Student: How does a binder grip a site where oily side chains are mixed with charges of both signs?

Tutor: It has to cover the nonpolar surface without burying a charge that has no partner. Our target, a DUF6922 domain-containing protein from the Microgenomates group, poses that problem on a mostly helical face. Every structure and binding effect here is a prediction, not a measurement.

Student: The binder is a nanobody, and both chains are numbered sequentially, without an antibody scheme.

Target: MSIPKFLQTYLASYDLSKMDIQRDKDIIITEILNKGDGKALDWLVKSYKRNEIKEIVSKPVRGSWMRSVLDYWIKVFDLDIPKLVYNKSIINLNPY

Starting binder: EVQLVESGGGLVEAGGSLRLSCVASGLTFSTSSMAWFRQVPGQEREFVSHITRNGYFTYYADSVKGRFTISRDNAKNAMYLQMNELKPDDTAVYYCAASQNDNVFGIPASDYDFWGQGTQVTVSS

Predicted structure:
Amino acid sequence: MSIPKFLQTYLASYDLSKMDIQRDKDIIITEILNKGDGKALDWLVKSYKRNEIKEIVSKPVRGSWMRSVLDYWIKVFDLDIPKLVYNKSIINLNPY
Amino acid sequence: EVQLVESGGGLVEAGGSLRLSCVASGLTFSTSSMAWFRQVPGQEREFVSHITRNGYFTYYADSVKGRFTISRDNAKNAMYLQMNELKPDDTAVYYCAASQNDNVFGIPASDYDFWGQGTQVTVSS
Repeated sequence: MSIPKFLQTYLASYDLSKMDIQRDKDIIITEILNKGDGKALDWLVKSYKRNEIKEIVSKPVRGSWMRSVLDYWIKVFDLDIPKLVYNKSIINLNPY
Repeated sequence: EVQLVESGGGLVEAGGSLRLSCVASGLTFSTSSMAWFRQVPGQEREFVSHITRNGYFTYYADSVKGRFTISRDNAKNAMYLQMNELKPDDTAVYYCAASQNDNVFGIPASDYDFWGQGTQVTVSS
């Protein structure tokens, strides 16, 4: 299944023609959840099961999340994430 | 012209239940995220709950989580708030709100463009 062209906005640094919906689901789900767009979320819930989306939030990709966004999704899915994993997932524009 | 009309408020004893409804007109309901806020006189509006336009994701303030359930029926242009295990601290005017920009993270009141007139919920001890 090809990734819709309209998702290029949410996956700005990626070549959609080289992505796979299942192989790259960690990236795809993470980027869409961070952007907060209802159109992209509509596609997301048609493409992945709720538990697949929940799993990605439960093991958040390092350095990929805005704090307020991750906090939102943690509450949506009622998750308890280890503090170290949580802290490493947050975008840090000043790594030192 | 956008109109949001709340109903279902009233007087209820502590531990009781109420179901609020919000019916929308004049907007494309299926593409709008929706929320409930509440307000006690002399205080700012407090976020209660939010639901995405597709109804698939819901979010609750800590004070109501586990007791309140938000839902929507896009065919009826309606949003609901089921309130169980009500406490005197839940006494407030409840407002429904809608956003045109479809922002999933609509917690602050400033994210919402349209507001109802409110319905009073009073919880007696």

Where do they meet?

Tutor: In the binder's CDR2 loop, Phe57 lies against target Leu41, Val45, Trp73, Val76 and Phe77, while Arg53 forms a salt bridge with target Asp42. CDR3 lies along target Gly36 to Gly38. Each step is compared with the reference, the best design so far, beginning with this one.

Student: Would Y56L with D102E be a predicted gain or loss for binding?

Tutor: A loss. Binder Tyr56 packs against target Val45 and Arg50 and hydrogen-bonds with Arg50; leucine keeps only Val45. Binder Glu102, like the aspartate before it, sits near the like-charged target Asp37, and it stops packing on Gly38. Either change could be responsible, and neither is kept.

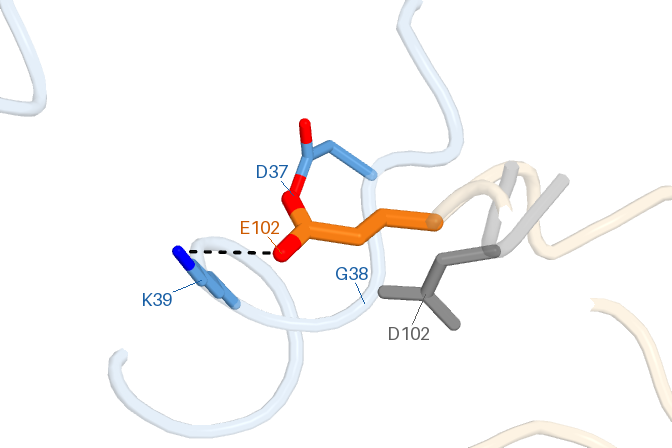
D102E beside target Asp37, Gly38 and Lys39, with the old side chain gray, the new one orange and target residues blue. Throughout, dashed lines are the polar contacts of just the one model drawn; the text goes by what most predictions agree on, which may be fewer bonds.

Student: Is the R53F, Y56F, D102N variant predicted to bind more strongly?

Tutor: No, it appears to bind far more weakly, with no reliable pose from which to read new contacts. Phenylalanine cannot replace binder Arg53's salt bridge to target Asp42, which may outweigh any relief from neutralizing CDR3's Asp102.

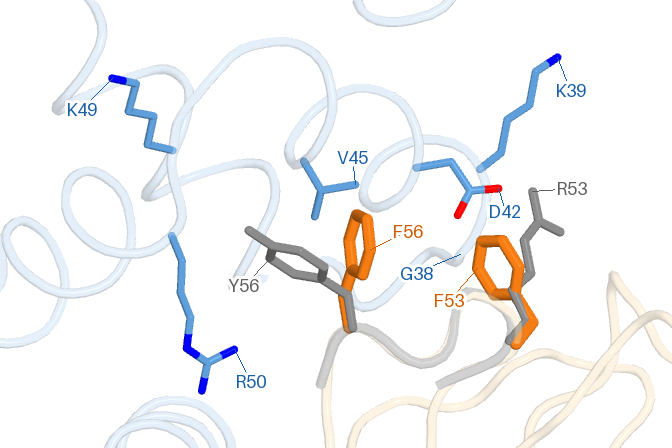
Y56F and R53F overlaid on the reference pose, near target Asp42, Val45 and Arg50.

Student: Are R53I, Y56I and Y59T likely to make the binder stickier?

Tutor: No, likely much less sticky, and its placement is uncertain. Binder Tyr59 normally rests on target Tyr72, Lys75 and Val76. Threonine probably cannot span them, and Arg53's charge disappears too.

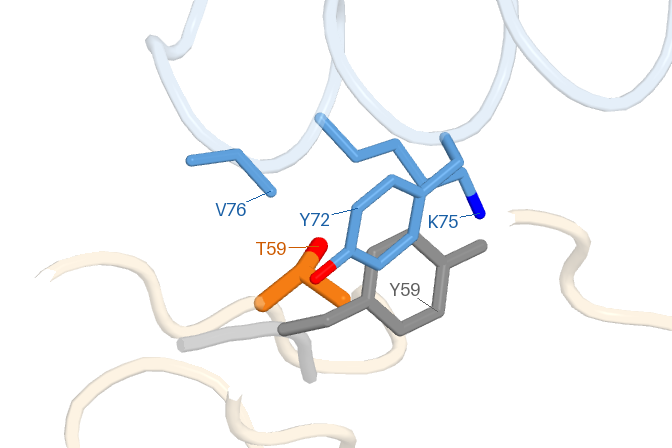
Y59T near target Tyr72, Lys75 and Val76.

Student: Would F57Y, D102N and F105M be a gain or a loss?

Tutor: A large predicted loss, with no convincing complex. Tyrosine may push a hydroxyl into binder Phe57's oily surroundings. Methionine also replaces the CDR3 ring that touches target Val69, Tyr72 and Trp73, so blame is hard to assign.

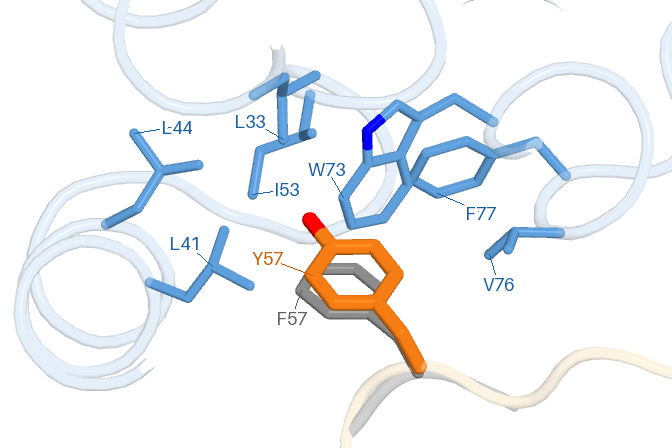
F57Y overlaid on the reference pose, among target Leu41, Trp73, Val76 and Phe77.

Student: Is F57L with D102Y predicted to bind more strongly?

Tutor: No, much more weakly, and the pose is unresolved. Leucine keeps binder position 57 nonpolar but lacks the broad, flat ring, so shape may matter there. The bulky tyrosine in CDR3 is another suspect.

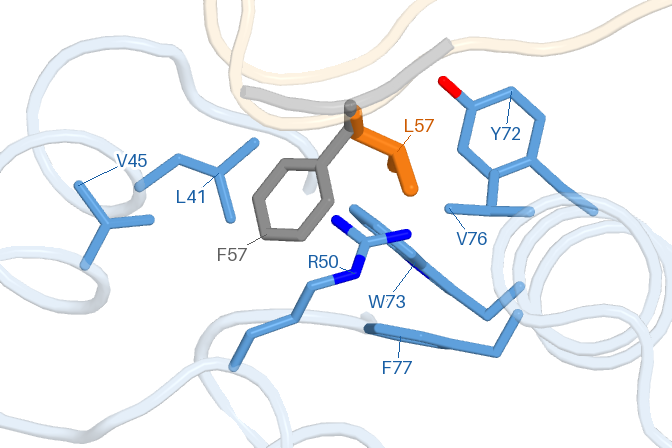
F57L overlaid on the reference pose, near target Val45, Trp73 and Phe77.

Student: Are Y56V, F57V and F105L likely to add stickiness?

Tutor: No, the variant is likely far less sticky and finds no dependable position. Aromatic rings in both CDR2 and CDR3 give way to smaller side chains, plausibly leaving gaps against target Val45 and Trp73.

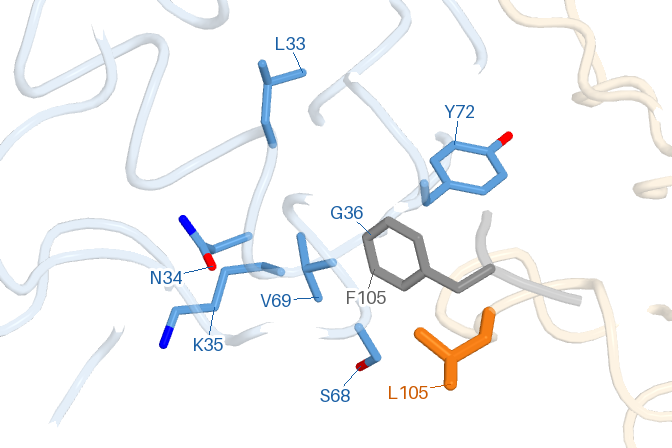
F105L overlaid on the reference pose, near target Gly36, Val69 and Tyr72.

Student: Gain or loss for Y56S with F105I?

Tutor: A large loss is predicted, without a trustworthy pose. Binder Phe57 is intact, so it is evidently not enough alone. Serine at 56 offers little to pack on target Val45, while isoleucine reshapes the surface facing target Tyr72.

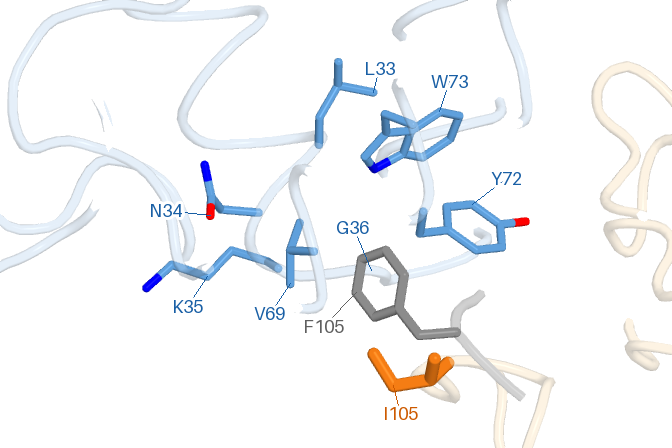
F105I overlaid on the reference pose, near target Val69, Tyr72 and Trp73.

Student: Is R53K, Y56H and F57K predicted to strengthen binding?

Tutor: No, it appears far weaker, with no settled arrangement. Lysine preserves the charge at binder position 53, but at 57 it brings a charge to the target's hydrophobic cluster. Shedding its water there would probably be costly.

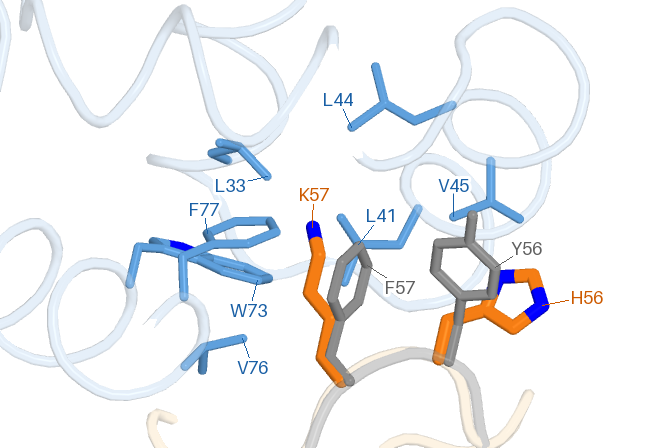
F57K and Y56H overlaid on the reference pose, near target Leu41, Val45 and Trp73.

Student: Is F57V with F105I likely to be stickier?

Tutor: No, likely much less so, and the docking is unreliable. Both original binder rings touch target Trp73. Their replacements are oily but branch close to the backbone, and may not reach the same surface.

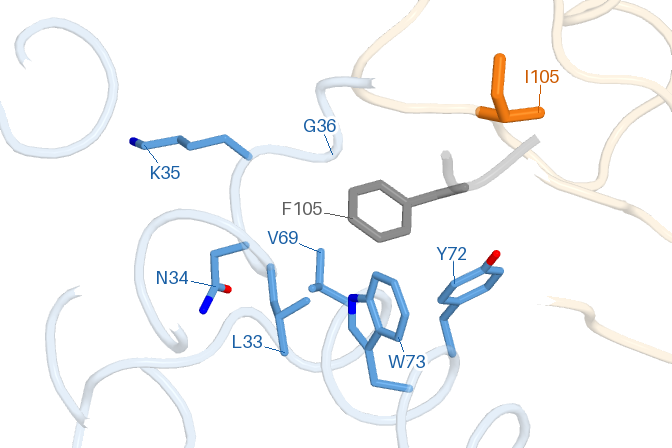
F105I overlaid on the reference pose, beside target Gly36, Tyr72 and Trp73.

Student: Would Y56F, V104R and I107K be a gain or a loss?

Tutor: A predicted loss. Binder Val104 packs on target Gly36, Asp37, Leu41 and Tyr72 and shares a backbone hydrogen bond with Gly36. Arginine gives all that up and merely grazes target Asn34, suggesting that this spot disfavors a long, charged side chain. In the binder, Phe56 keeps its packing but loses its hydrogen bonds, Lys107 makes no lasting contact, and Phe57 slips off target Leu41.

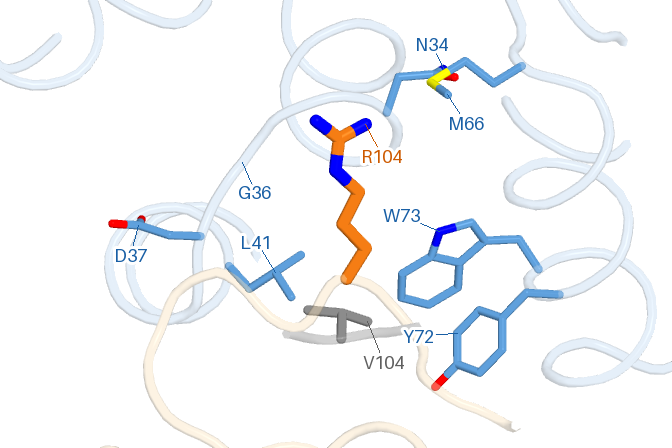
V104R with target Asn34, Gly36, Asp37 and Leu41.

Student: Is the F57N, Y59N, F105Y variant predicted to bind more strongly?

Tutor: No, far more weakly, with no credible pose. Small polar amides replace the CDR2 rings that cover target Val76 and its neighbors, which probably removes much of the nonpolar packing. The added hydroxyl at binder position 105 cannot be judged separately.

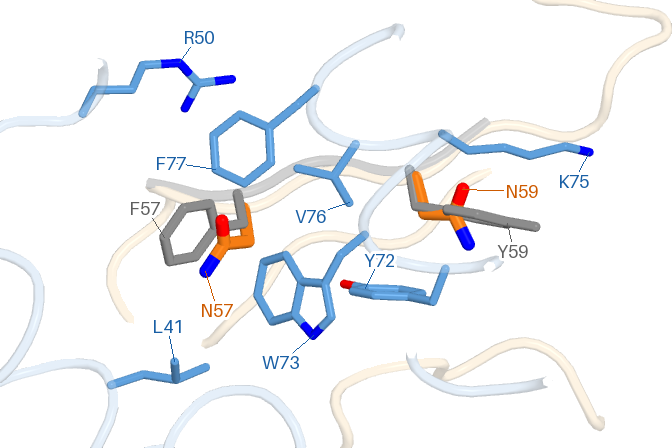
F57N and Y59N overlaid on the reference pose, near target Tyr72, Trp73 and Val76.

Student: Are R53N, Y56G and V104M likely to make it stickier?

Tutor: No, likely far less sticky, and no clear pose emerges. Asparagine cannot form the salt bridge to target Asp42, and glycine has no side chain for Val45, so binder Met104 gets no fair test. The starting design is still the reference.

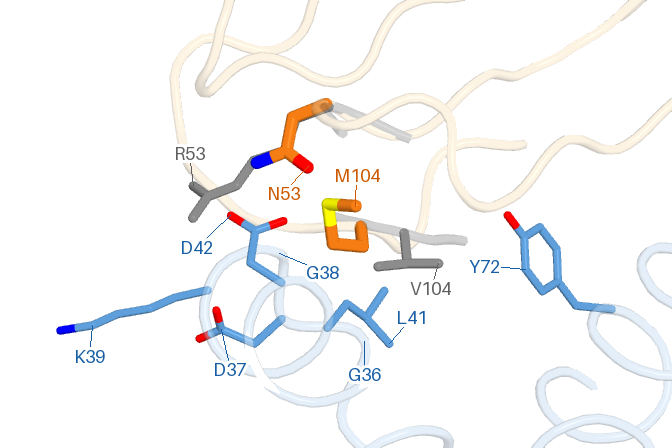
V104M and R53N overlaid on the reference pose, near target Gly36, Leu41 and Asp42.

Student: Gain or loss for S33N, N54S and D102E?

Tutor: A predicted gain, and all three enter the reference. Binder Glu102 now packs on target Asp37 and hydrogen-bonds to the backbones of Gly38 and Lys39, perhaps helped by its extra reach. Binder Tyr59 and Asn103 gain hydrogen bonds to target Lys75 and the Lys35 backbone, respectively. Against that, binder Ser54 gives up asparagine's bond to target Asp42, Phe57 leaves target Leu41, and Asn33 in CDR1 has no steady contact. D102E also features in the first step's loss, so its companions seem to matter.

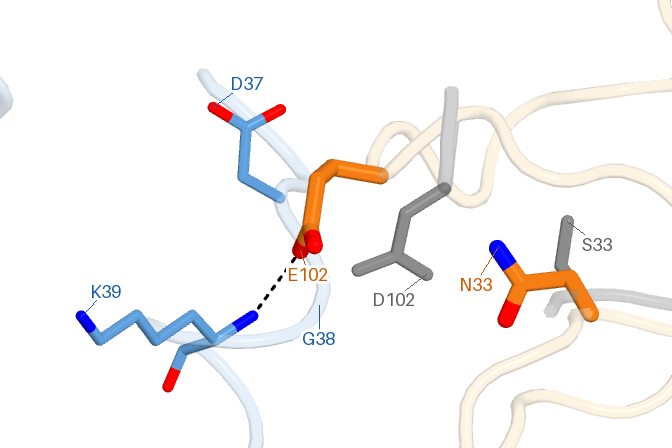
D102E and S33N, with target Asp37, Gly38 and Lys39.

Student: Is R53L, T58V and Y59Q predicted to bind more strongly?

Tutor: No, it appears far weaker and cannot be placed reliably. Binder Thr58 only brushes target Val76, so the likelier costs are Arg53's charge and Tyr59's ring. The reference stands.

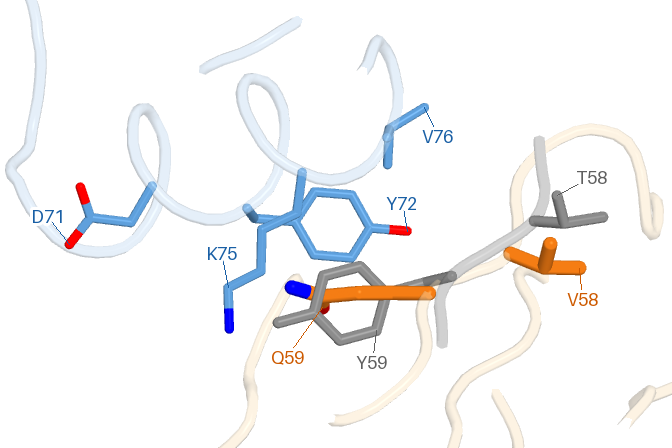
Y59Q and T58V near target Tyr72, Lys75 and Val76.

Student: Are T52L, Y56L and F105K likely to make the binder stickier?

Tutor: Yes, likely stickier, and this becomes the reference. Binder Leu52 lightly touches target Leu41, Tyr72 and Trp73, where threonine had no steady contact. Leu56 keeps target Val45 and its own backbone bond to Arg50. Binder Phe57 regains target Leu41, and Arg53 adds a bond to the target's Gly38 backbone. Yet binder Lys105 retains only target Tyr72, and CDR3 loses hydrogen bonds to target Lys35 and Gly36. Better CDR2 seating may compensate, though the contacts don't fully explain the result.

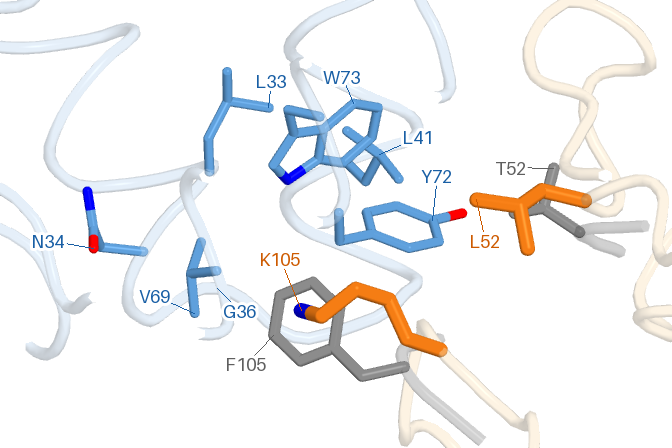
F105K and T52L near target Leu41, Val69, Tyr72 and Trp73.

Student: Would L52V with F57M be a gain or a loss?

Tutor: A large predicted loss, lacking a dependable pose, so both are dropped. Valine shortens binder position 52, and flexible methionine replaces the rigid ring at 57. Together they may underfill the space beside target Trp73.

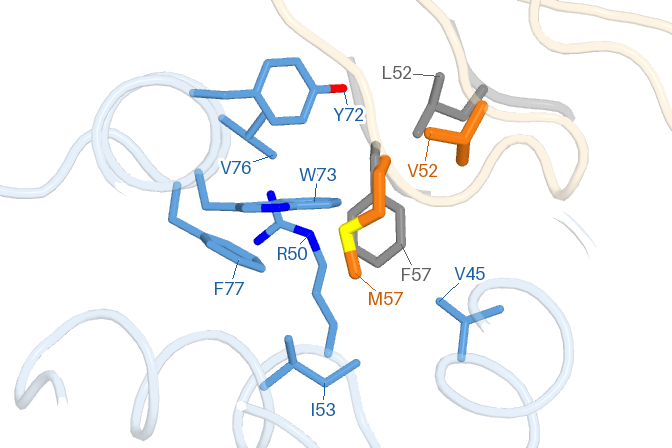
F57M and L52V near target Val45, Trp73 and Phe77.

Student: Is M34T with V104Y predicted to bind more strongly?

Tutor: Yes, it appears to, and both are kept. Binder Tyr104 retains valine's packing on target Asp37 and Leu41 and extends it to Gly38 and Trp73. That larger, uncharged surface is the plausible reason. Binder position 34 has no steady target contact before or after, although an indirect effect is possible.

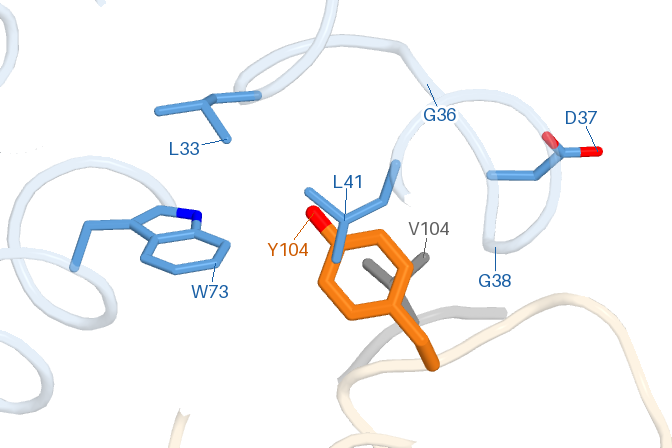
V104Y among target Asp37, Gly38, Leu41 and Trp73.

Student: Which design is best overall?

Tutor: That one, carrying S33N, M34T, T52L, N54S, Y56L, D102E, V104Y and F105K. It is predicted to bind far better than the start, with a confidently modeled interface.

Final binder: EVQLVESGGGLVEAGGSLRLSCVASGLTFSTSNTAWFRQVPGQEREFVSHILRSGLFTYYADSVKGRFTISRDNAKNAMYLQMNELKPDDTAVYYCAASQNENYKGIPASDYDFWGQGTQVTVSS

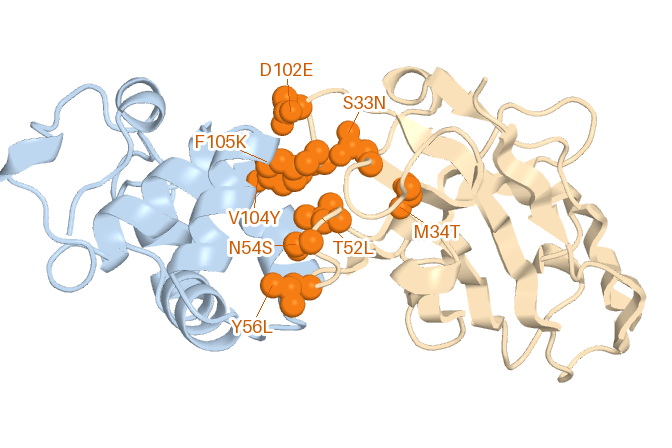
The final complex, with the target pale blue, the binder pale orange and side chains that differ from the start as orange spheres.

Student: So what does this target want from a binder?

Tutor: The predictions favor a nonpolar center with matched charges around it. Keep binder Phe57 on target Val45, Trp73, Val76 and Phe77, Tyr59 across target Tyr72, Lys75 and Val76, and Arg53 paired with target Asp42. Every variant replacing one of these fares far worse, though always with other changes present. Binder His50 hydrogen-bonds to target Tyr72, and framework Asp62 and Lys65 pair with target Lys75 and Asp78; none of these binder positions is varied.

In suitable company, the predictions also favor leucine at binder positions 52 and 56, glutamate at 102 against the target's backbone, and tyrosine at 104 reaching target Trp73. Position 105 can give up its ring for lysine. They argue against shrinking Phe57 or making it polar, removing Arg53's charge or Tyr59's ring, and putting arginine at 104.